# Side-chain swaps in a minibinder against Ycf3

Target, the photosystem I assembly protein Ycf3: MPRSQKNDNFIDKTFTVVADIILKVLPTTVREKAAFSYYRDGMSAQAEGEYAEALQNYYEAMRLEIDPYDRSYILYNIGLIHTSNGEHGKALEYYYQAIERNPSLPQALNNIAVIYHYRGEQAIEEGNIATSEILFNQAASYWKQAIRLAPNSYIEAQNWLKITGRIEDNINL

Starting design, a 64-residue minibinder: MEEPTSSEDTKRQLFKEFNEIFIAYLKAKVKKRLAEVEDDDDDDNDDEIELLEFLIAVLSFSSP

Folding the sequences together gives this model.
Amino acid sequence: MPRSQKNDNFIDKTFTVVADIILKVLPTTVREKAAFSYYRDGMSAQAEGEYAEALQNYYEAMRLEIDPYDRSYILYNIGLIHTSNGEHGKALEYYYQAIERNPSLPQALNNIAVIYHYRGEQAIEEGNIATSEILFNQAASYWKQAIRLAPNSYIEAQNWLKITGRIEDNINL
Amino acid sequence: MEEPTSSEDTKRQLFKEFNEIFIAYLKAKVKKRLAEVEDDDDDDNDDEIELLEFLIAVLSFSSP
Repeated sequence: MPRSQKNDNFIDKTFTVVADIILKVLPTTVREKAAFSYYRDGMSAQAEGEYAEALQNYYEAMRLEIDPYDRSYILYNIGLIHTSNGEHGKALEYYYQAIERNPSLPQALNNIAVIYHYRGEQAIEEGNIATSEILFNQAASYWKQAIRLAPNSYIEAQNWLKITGRIEDNINL
Repeated sequence: MEEPTSSEDTKRQLFKEFNEIFIAYLKAKVKKRLAEVEDDDDDDNDDEIELLEFLIAVLSFSSP
């Protein structure tokens, strides 16, 4: 789908209409409108798999977005691109920046946990059992935070926590 | 995504997650404006407060 027409497949049309209303009725500056437009264009490019274009738009959106809390959503999307590219170290950096600004972002917490879980499985394959336990405990800590924010989500993570005996409320050590 | 789902469920989860982030971004903009208007002593803001609360309700109801 061409990007100029294509948020339809990834973004609900109702929310696009609401976004347009918000831009018309809120007293926003030219800068704020531009930040919003770059973010939306980045999302459209990301949905098409055009990751270089998406990143360019997201960096412009972050430069123009004044509110650090609102930048957390953009930072999350940048992290997601790096996850999709298998660049897990970079993805973690962006997810950490996102939750630093917005601790109530369960999607970022979940994706951090997934990366630590993946690394834990790699450590097992390499015979590093002590390392795997450290990594799995990190994954569990982030999943518990995501589940606390969204208790009806992340069902497979909840099952993994039960199966591995990590269901206790363990505050990140 | 690393949630253990089928290929079709994975695509559905990505679509849902992408929309949830956009909804959250929109809510943040509206809530910030609502806080600004509520801190203003101007009684002429009642219509704007009502509109902003309605937009928040719409975005919250539309959320999965």

The site was a mostly helical surface of Ycf3. The binder's first helix supplied most of the contacts, setting F18, I21, F22, Y25 and L26 against a stretch rich in aromatic and aliphatic side chains, including target F36, Y39, M43 and Y73. Farther along, binder K29 and K32 met an acidic patch formed by target E65, D67 and D70. The second helix laid leucines against target F15, V18, I21 and V25.

All structures and binding effects described here came from computation, and none was measured. Each mutant was made from the current lead, the best design up to that point, and compared with it. Residues belong to the binder unless marked as the target's.

## F22M

Swapping F22 for methionine weakened the modelled interaction. This first-helix phenylalanine had packed against target I11, A19 and M43. The mutant could not be placed reliably, but a thin, flexible chain probably filled that hydrophobic space less well than a ring.

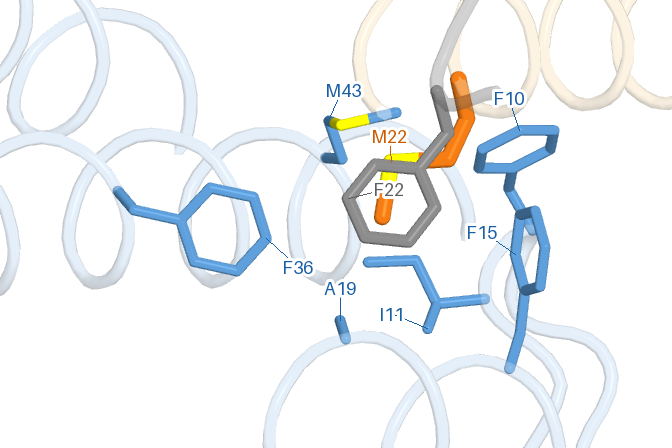
F22M among target F10, I11, F15, A19, F36 and M43, with the old side chain gray, the new one orange and target residues blue. The close-ups each come from a single predicted structure, whose polar contacts are dashed; the text goes by what most predictions agree on, which may be fewer bonds.

## N19R

With N19R, in the first helix, the modelled interaction got weaker. The asparagine had made a hydrogen bond to the backbone of target F10. A much longer arginine may have been unable to replace it in this setting, although the mutant's position was too uncertain to tell.

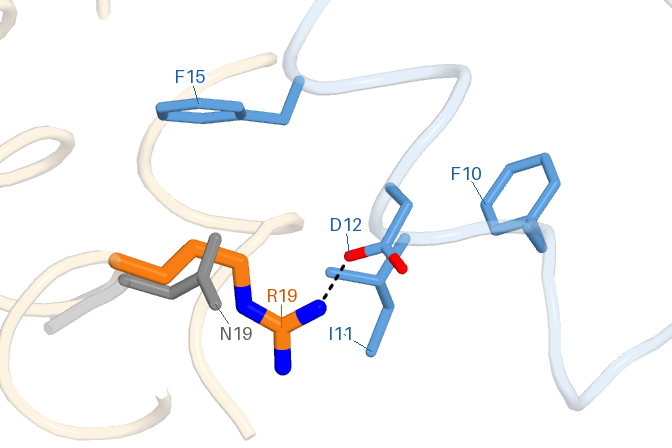
N19R beside target F10, I11, D12 and F15.

## F15R+L55F

The pair F15R+L55F also gave a weaker modelled interaction. F15, in the first helix, had rested on target F10, and L55, in the second, on target V18 and I21. One swap put charge at a hydrophobic contact and the other added bulk. No dependable complex emerged, and either could have been responsible.

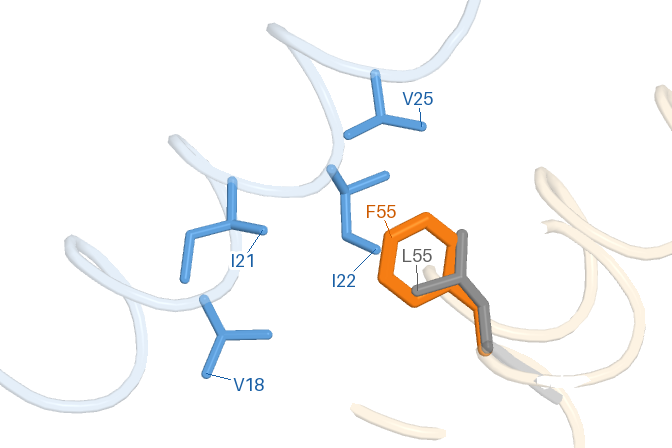
L55F near target V18, I21, I22 and V25.

## A24L+S62L

A24L+S62L strengthened the modelled interaction and became the current lead. In the first helix, L24 kept alanine's contact with target Y73. In the second, L62 packed on target T14 as well as target F15, which the serine had already touched. Larger nonpolar side chains plausibly covered these surfaces better, though neither swap was tested alone.

Other contacts shifted too: L14 reached target S84 and F15 reached target A47, while F22 left target I11 and A19.

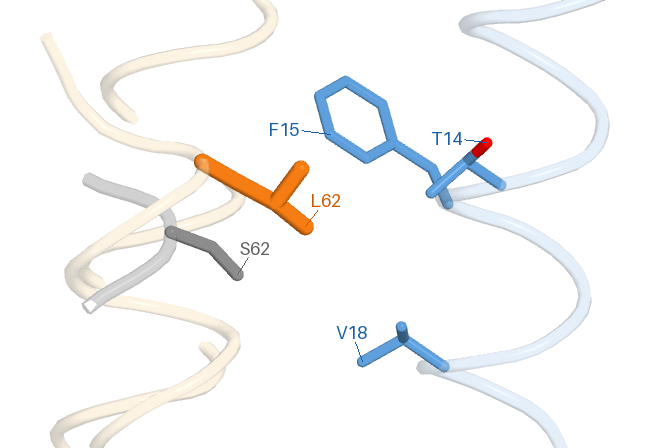
S62L against target T14, F15 and V18.

## E20Y+A28I

The modelled interaction became much weaker with E20Y+A28I, both in the first helix. E20 had hydrogen-bonded to target Q107, and A28 had just brushed target Y69, D70 and Y73. Losing the hydrogen bond or crowding an aspartate with a branched hydrocarbon could have hurt, but the mutant's placement was too doubtful to show which.

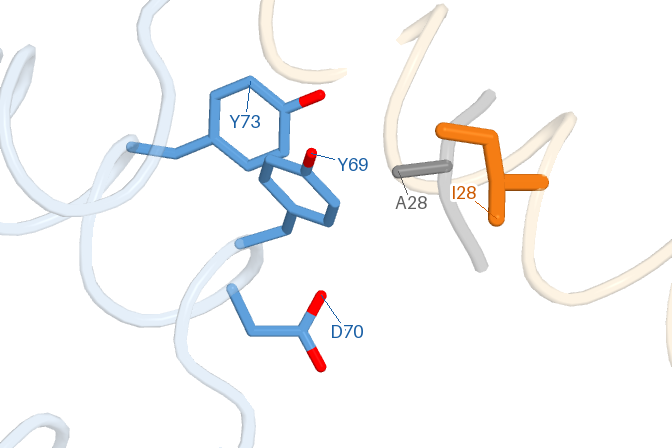
A28I near target Y69, D70 and Y73.

## R12K+K32Y

Combining the first-helix swaps R12K+K32Y sharply weakened the modelled interaction. R12 had no stable partner, whereas K32 formed a salt bridge with target D67. Tyrosine cannot supply that positive charge, which made K32Y the likelier cause, though there was no trustworthy structure to check.

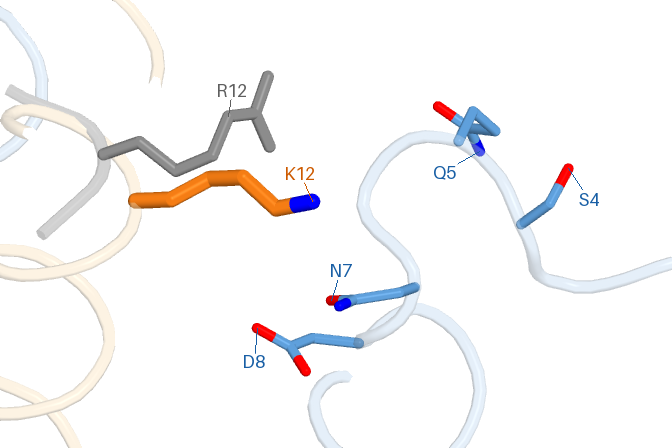
R12K near target S4, Q5, N7 and D8.

## N19R

Made on the lead carrying L24 and L62, N19R strengthened the modelled interaction and was kept. In this background the asparagine only grazed target F15. Arginine packed on that ring and formed a salt bridge with target D12, making use of both its long stem and its charged tip. F15 and F18 also gained packing partners.

The same swap had weakened the starting design's predicted binding. By now N19 no longer held its hydrogen bond to target F10, so replacing it may have cost less. A swap's value can depend on the rest of the design.

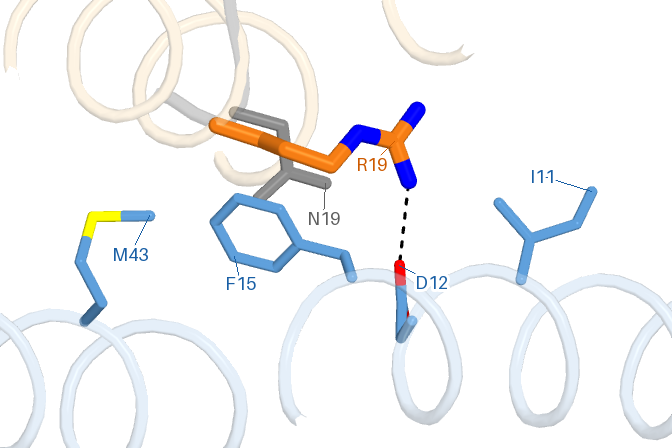
N19R with target I11, D12, F15 and M43.

## R19H+V58Y

R19H+V58Y left the modelled interaction far weaker. H19 still packed on target F15 but lost the salt bridge to target D12, as might be expected of a shorter, mostly uncharged side chain. In the second helix, Y58 made fuller contact with target V18 than valine had. That gain did not rescue the pair, and the bulky ring may have carried its own cost.

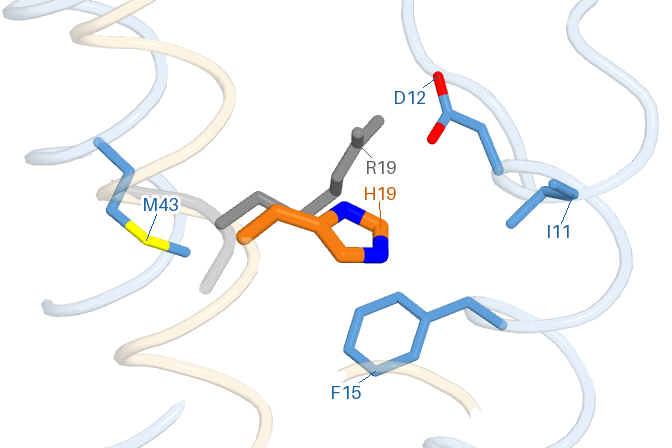
R19H with target I11, D12, F15 and M43.

## L24A+L62M

A weaker modelled interaction followed L24A+L62M. Alanine still touched target Y73, while methionine kept target F15 but lost target T14. The result supported the two leucines as a pair without showing which mattered more.

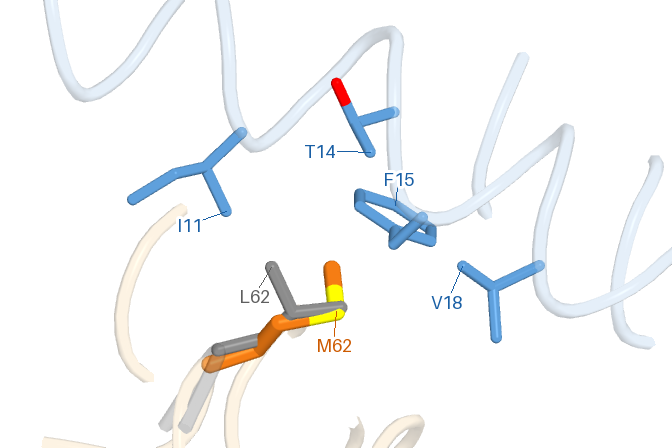
L62M beside target I11, T14, F15 and V18.

## F22M

On the current lead, F22M again made the modelled interaction weaker. Methionine reached the same partners as phenylalanine, target F15, Y39, R40 and M43, so the contacts alone did not explain the drop. Both tests were consistent with a preference for a broad, rigid ring here.

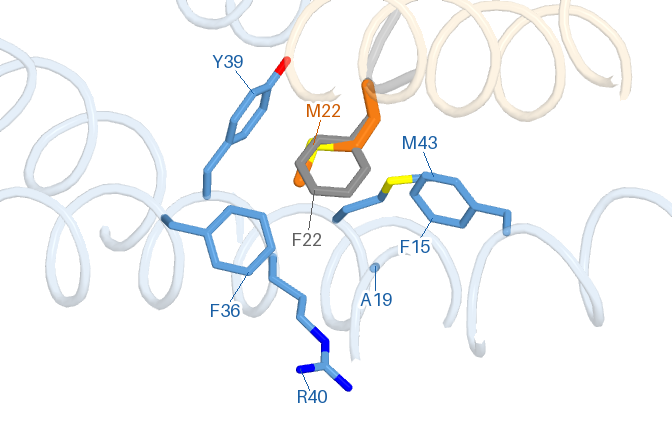
F22M among target F15, A19, F36, Y39, R40 and M43.

## E20Y

By itself, E20Y weakened the modelled interaction. Tyrosine packed on target Q107, which the glutamate by then hardly touched. Elsewhere, however, F15 lost target M43, and F18 traded target Y58 and N77 for target A47. The new contact may have come at the price of a poorer seat for the first helix.

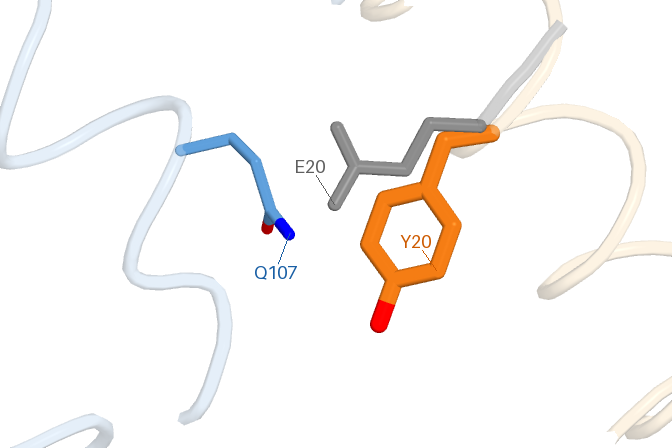
E20Y next to target Q107.

## Y25I+L59V

With Y25I+L59V, the modelled interaction weakened greatly. Y25, in the first helix, had packed against target F36, Y39, D70 and Y73 and hydrogen-bonded to target E65. L59, in the second, had rested on target V18. The mutant had no clear position on the target. Losing the well-surrounded tyrosine was probably the larger blow, although both swaps shortened a packing side chain.

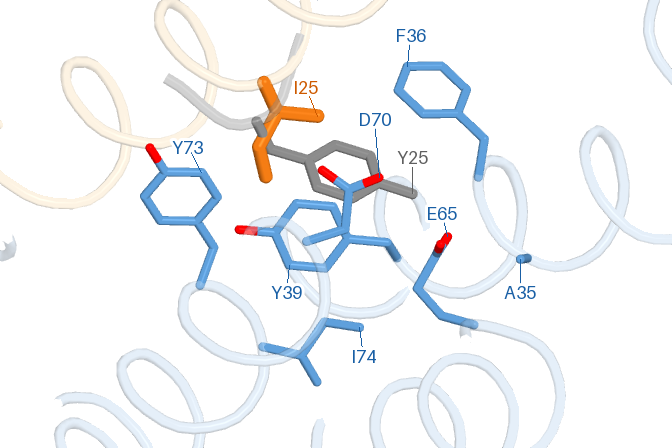
Y25I among target F36, Y39, E65, D70 and Y73.

## L26R

The single swap L26R produced a much weaker modelled interaction. This first-helix leucine had sat among target F15, A19, I22 and F36, all nonpolar. The mutant could not be positioned with confidence, but burying a charge there, with no acid to pair with, would be expected to be costly.

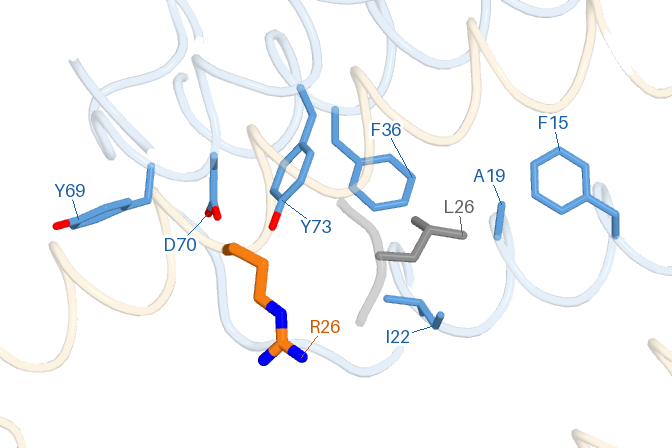
L26R laid onto the earlier design's pose, with target F15, A19, I22 and F36.

## F18A+A28R

F18A+A28R made the modelled interaction much stronger, and this mutant took over as the current lead. Both swaps lay in the first helix. A28 had hardly reached the target, whereas R28 formed salt bridges with target D67 and D70 and packed on target Y69. A long, positive side chain suited this acidic patch, plausibly better than the isoleucine tried earlier.

F18 had touched target M43, Q46, Y58, N77, L80 and I81, and alanine kept only target M43. Removing the ring may have let the helix settle differently, since R19 gained a salt bridge to target D8 and F22 regained target A19, while Y25 lost its hydrogen bond to target E65. It was equally possible that R28 outweighed a loss at position 18, because the swaps were never separated.

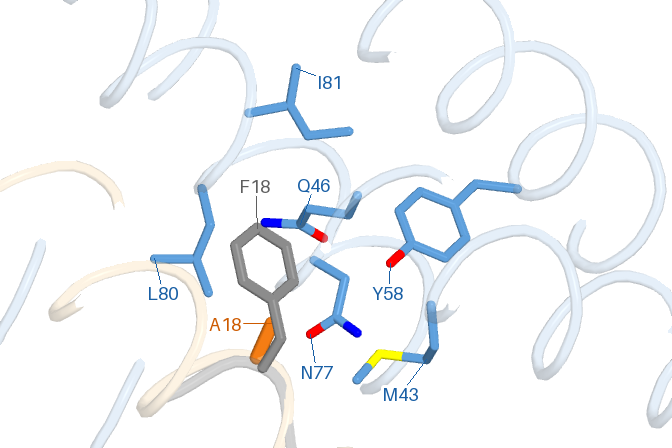
F18A with target M43, Q46, Y58, N77, L80 and I81.

## K16H+R19H

The modelled interaction weakened with K16H+R19H. In the first helix, K16 had paired with target D8, and R19 with target D8 and D12. H16 found no lasting partner, and H19 only packed on target F15 and M43. R12's salt bridge to target D12 disappeared as well, suggesting that this second acidic patch needed long, fully charged partners.

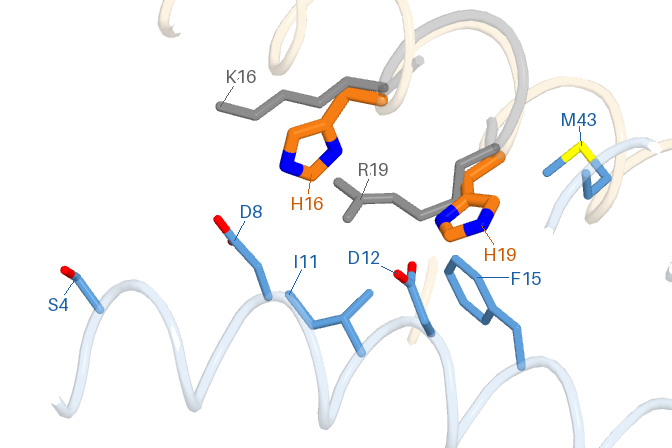
K16H+R19H near target D8, I11, D12, F15 and M43.

## K16N+R33I

K16N+R33I likewise weakened the modelled interaction. Later in the first helix, I33 kept arginine's packing on target L26 and P27 and added target T28. N16, however, lost the salt bridge to target D8, and R19 lost its own. Those broken charge pairs offered the simpler explanation, though R33I could have contributed.

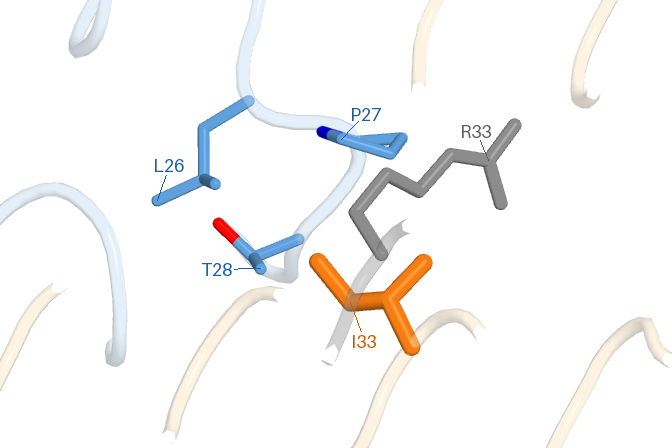
R33I against target L26, P27 and T28.

## E48G

Replacing E48 with glycine gave a weaker modelled interaction. This second-helix glutamate had only skimmed target P27, so direct contact explained little. Glycine tends to destabilize helices, and R19's distant salt bridge to target D8 was lost, hinting at an indirect effect.

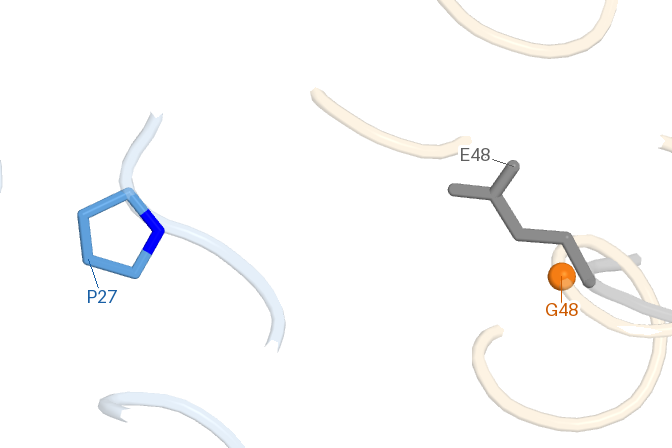
E48G near target P27.

## Q13E+I21A

The first-helix pair Q13E+I21A left the modelled interaction about the same, and the current lead stayed. Position 13 had no regular partner before or after. A21 kept target Y73 and Y76 but gave up target Q107. New hydrogen bonds, from the A18 backbone to target N77 and from Y25 to target E65, may have offset the lost bulk.

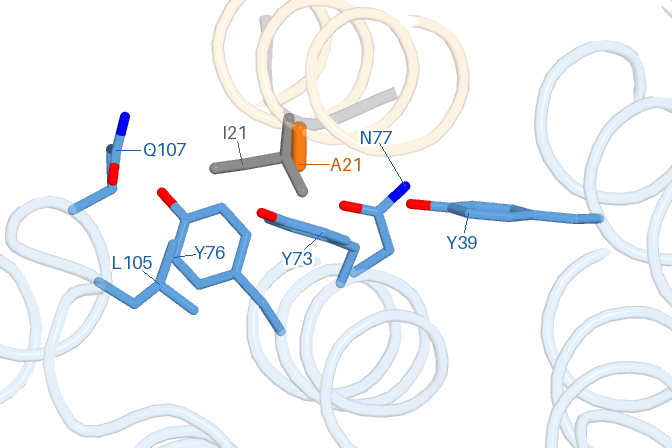
I21A with target Y73, Y76, N77 and Q107.

## T5S+F15Y

With T5S+F15Y the modelled interaction was essentially unchanged, and neither swap was kept. Position 5, in a loop, made no steady contact either way. Y15 kept the packing on target M43, Q46 and A47, lost target F15, and hydrogen-bonded to target D12. R12 meanwhile lost its salt bridge to that aspartate, so one polar contact may simply have replaced another.

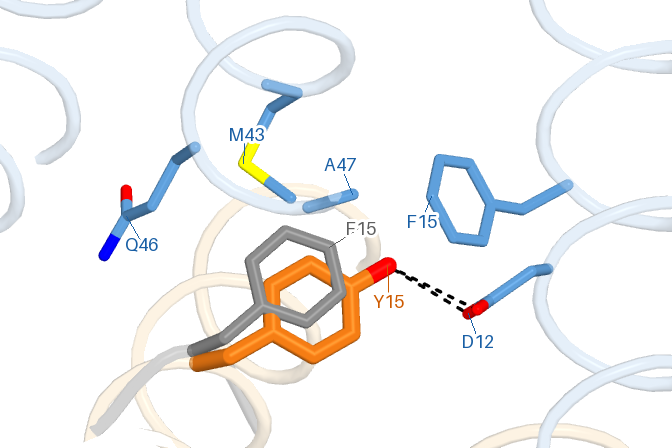
F15Y among target D12, F15, M43, Q46 and A47.

## The resulting design

The best design overall carried F18A+N19R+A24L+A28R+S62L. Its modelled interaction was much stronger than that of the start, and its interface was predicted with confidence.

Final sequence: MEEPTSSEDTKRQLFKEAREIFILYLKRKVKKRLAEVEDDDDDDNDDEIELLEFLIAVLSFLSP

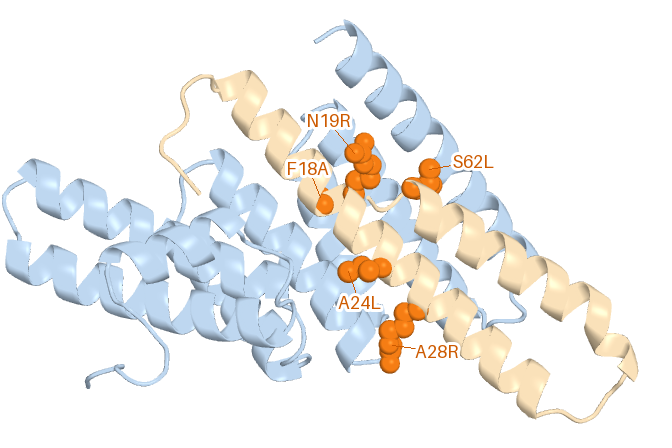
The whole final complex, with the target pale blue, the binder pale orange and the side chains that differ from the start as orange spheres.

## What this target wants from a binder

The predictions favored a hydrophobic middle with positive charge on either side. In the middle, they favored a phenylalanine at position 22 against target Y39 and M43, and a leucine at 26 against target A19, I22 and F36. Y25, against target F36, Y39 and Y73, also appeared important, though it was changed only as part of a pair. Leucines at 24 and 62 were favored together, and L51, L55 and L59 continued the nonpolar packing along the second helix.

On one side, R12, K16 and R19 paired with target D8 and, for the arginines, target D12. On the other, R28, K29 and K32 paired with the patch of target E65, D67 and D70. Long, positive side chains were favored at both sites, although R19 helped only once the leucines were in place.

Bulk was not needed everywhere. Alanine at 18 was favored alongside R28, and alanine at 21 and tyrosine at 15 were each tolerated within a pair of swaps. The predictions argued against charge at 26, methionine at 22, tyrosine at 20, glycine at 48, and neutral replacements for the basic residues at 16, 19 and 32, though these last were tested only in combinations.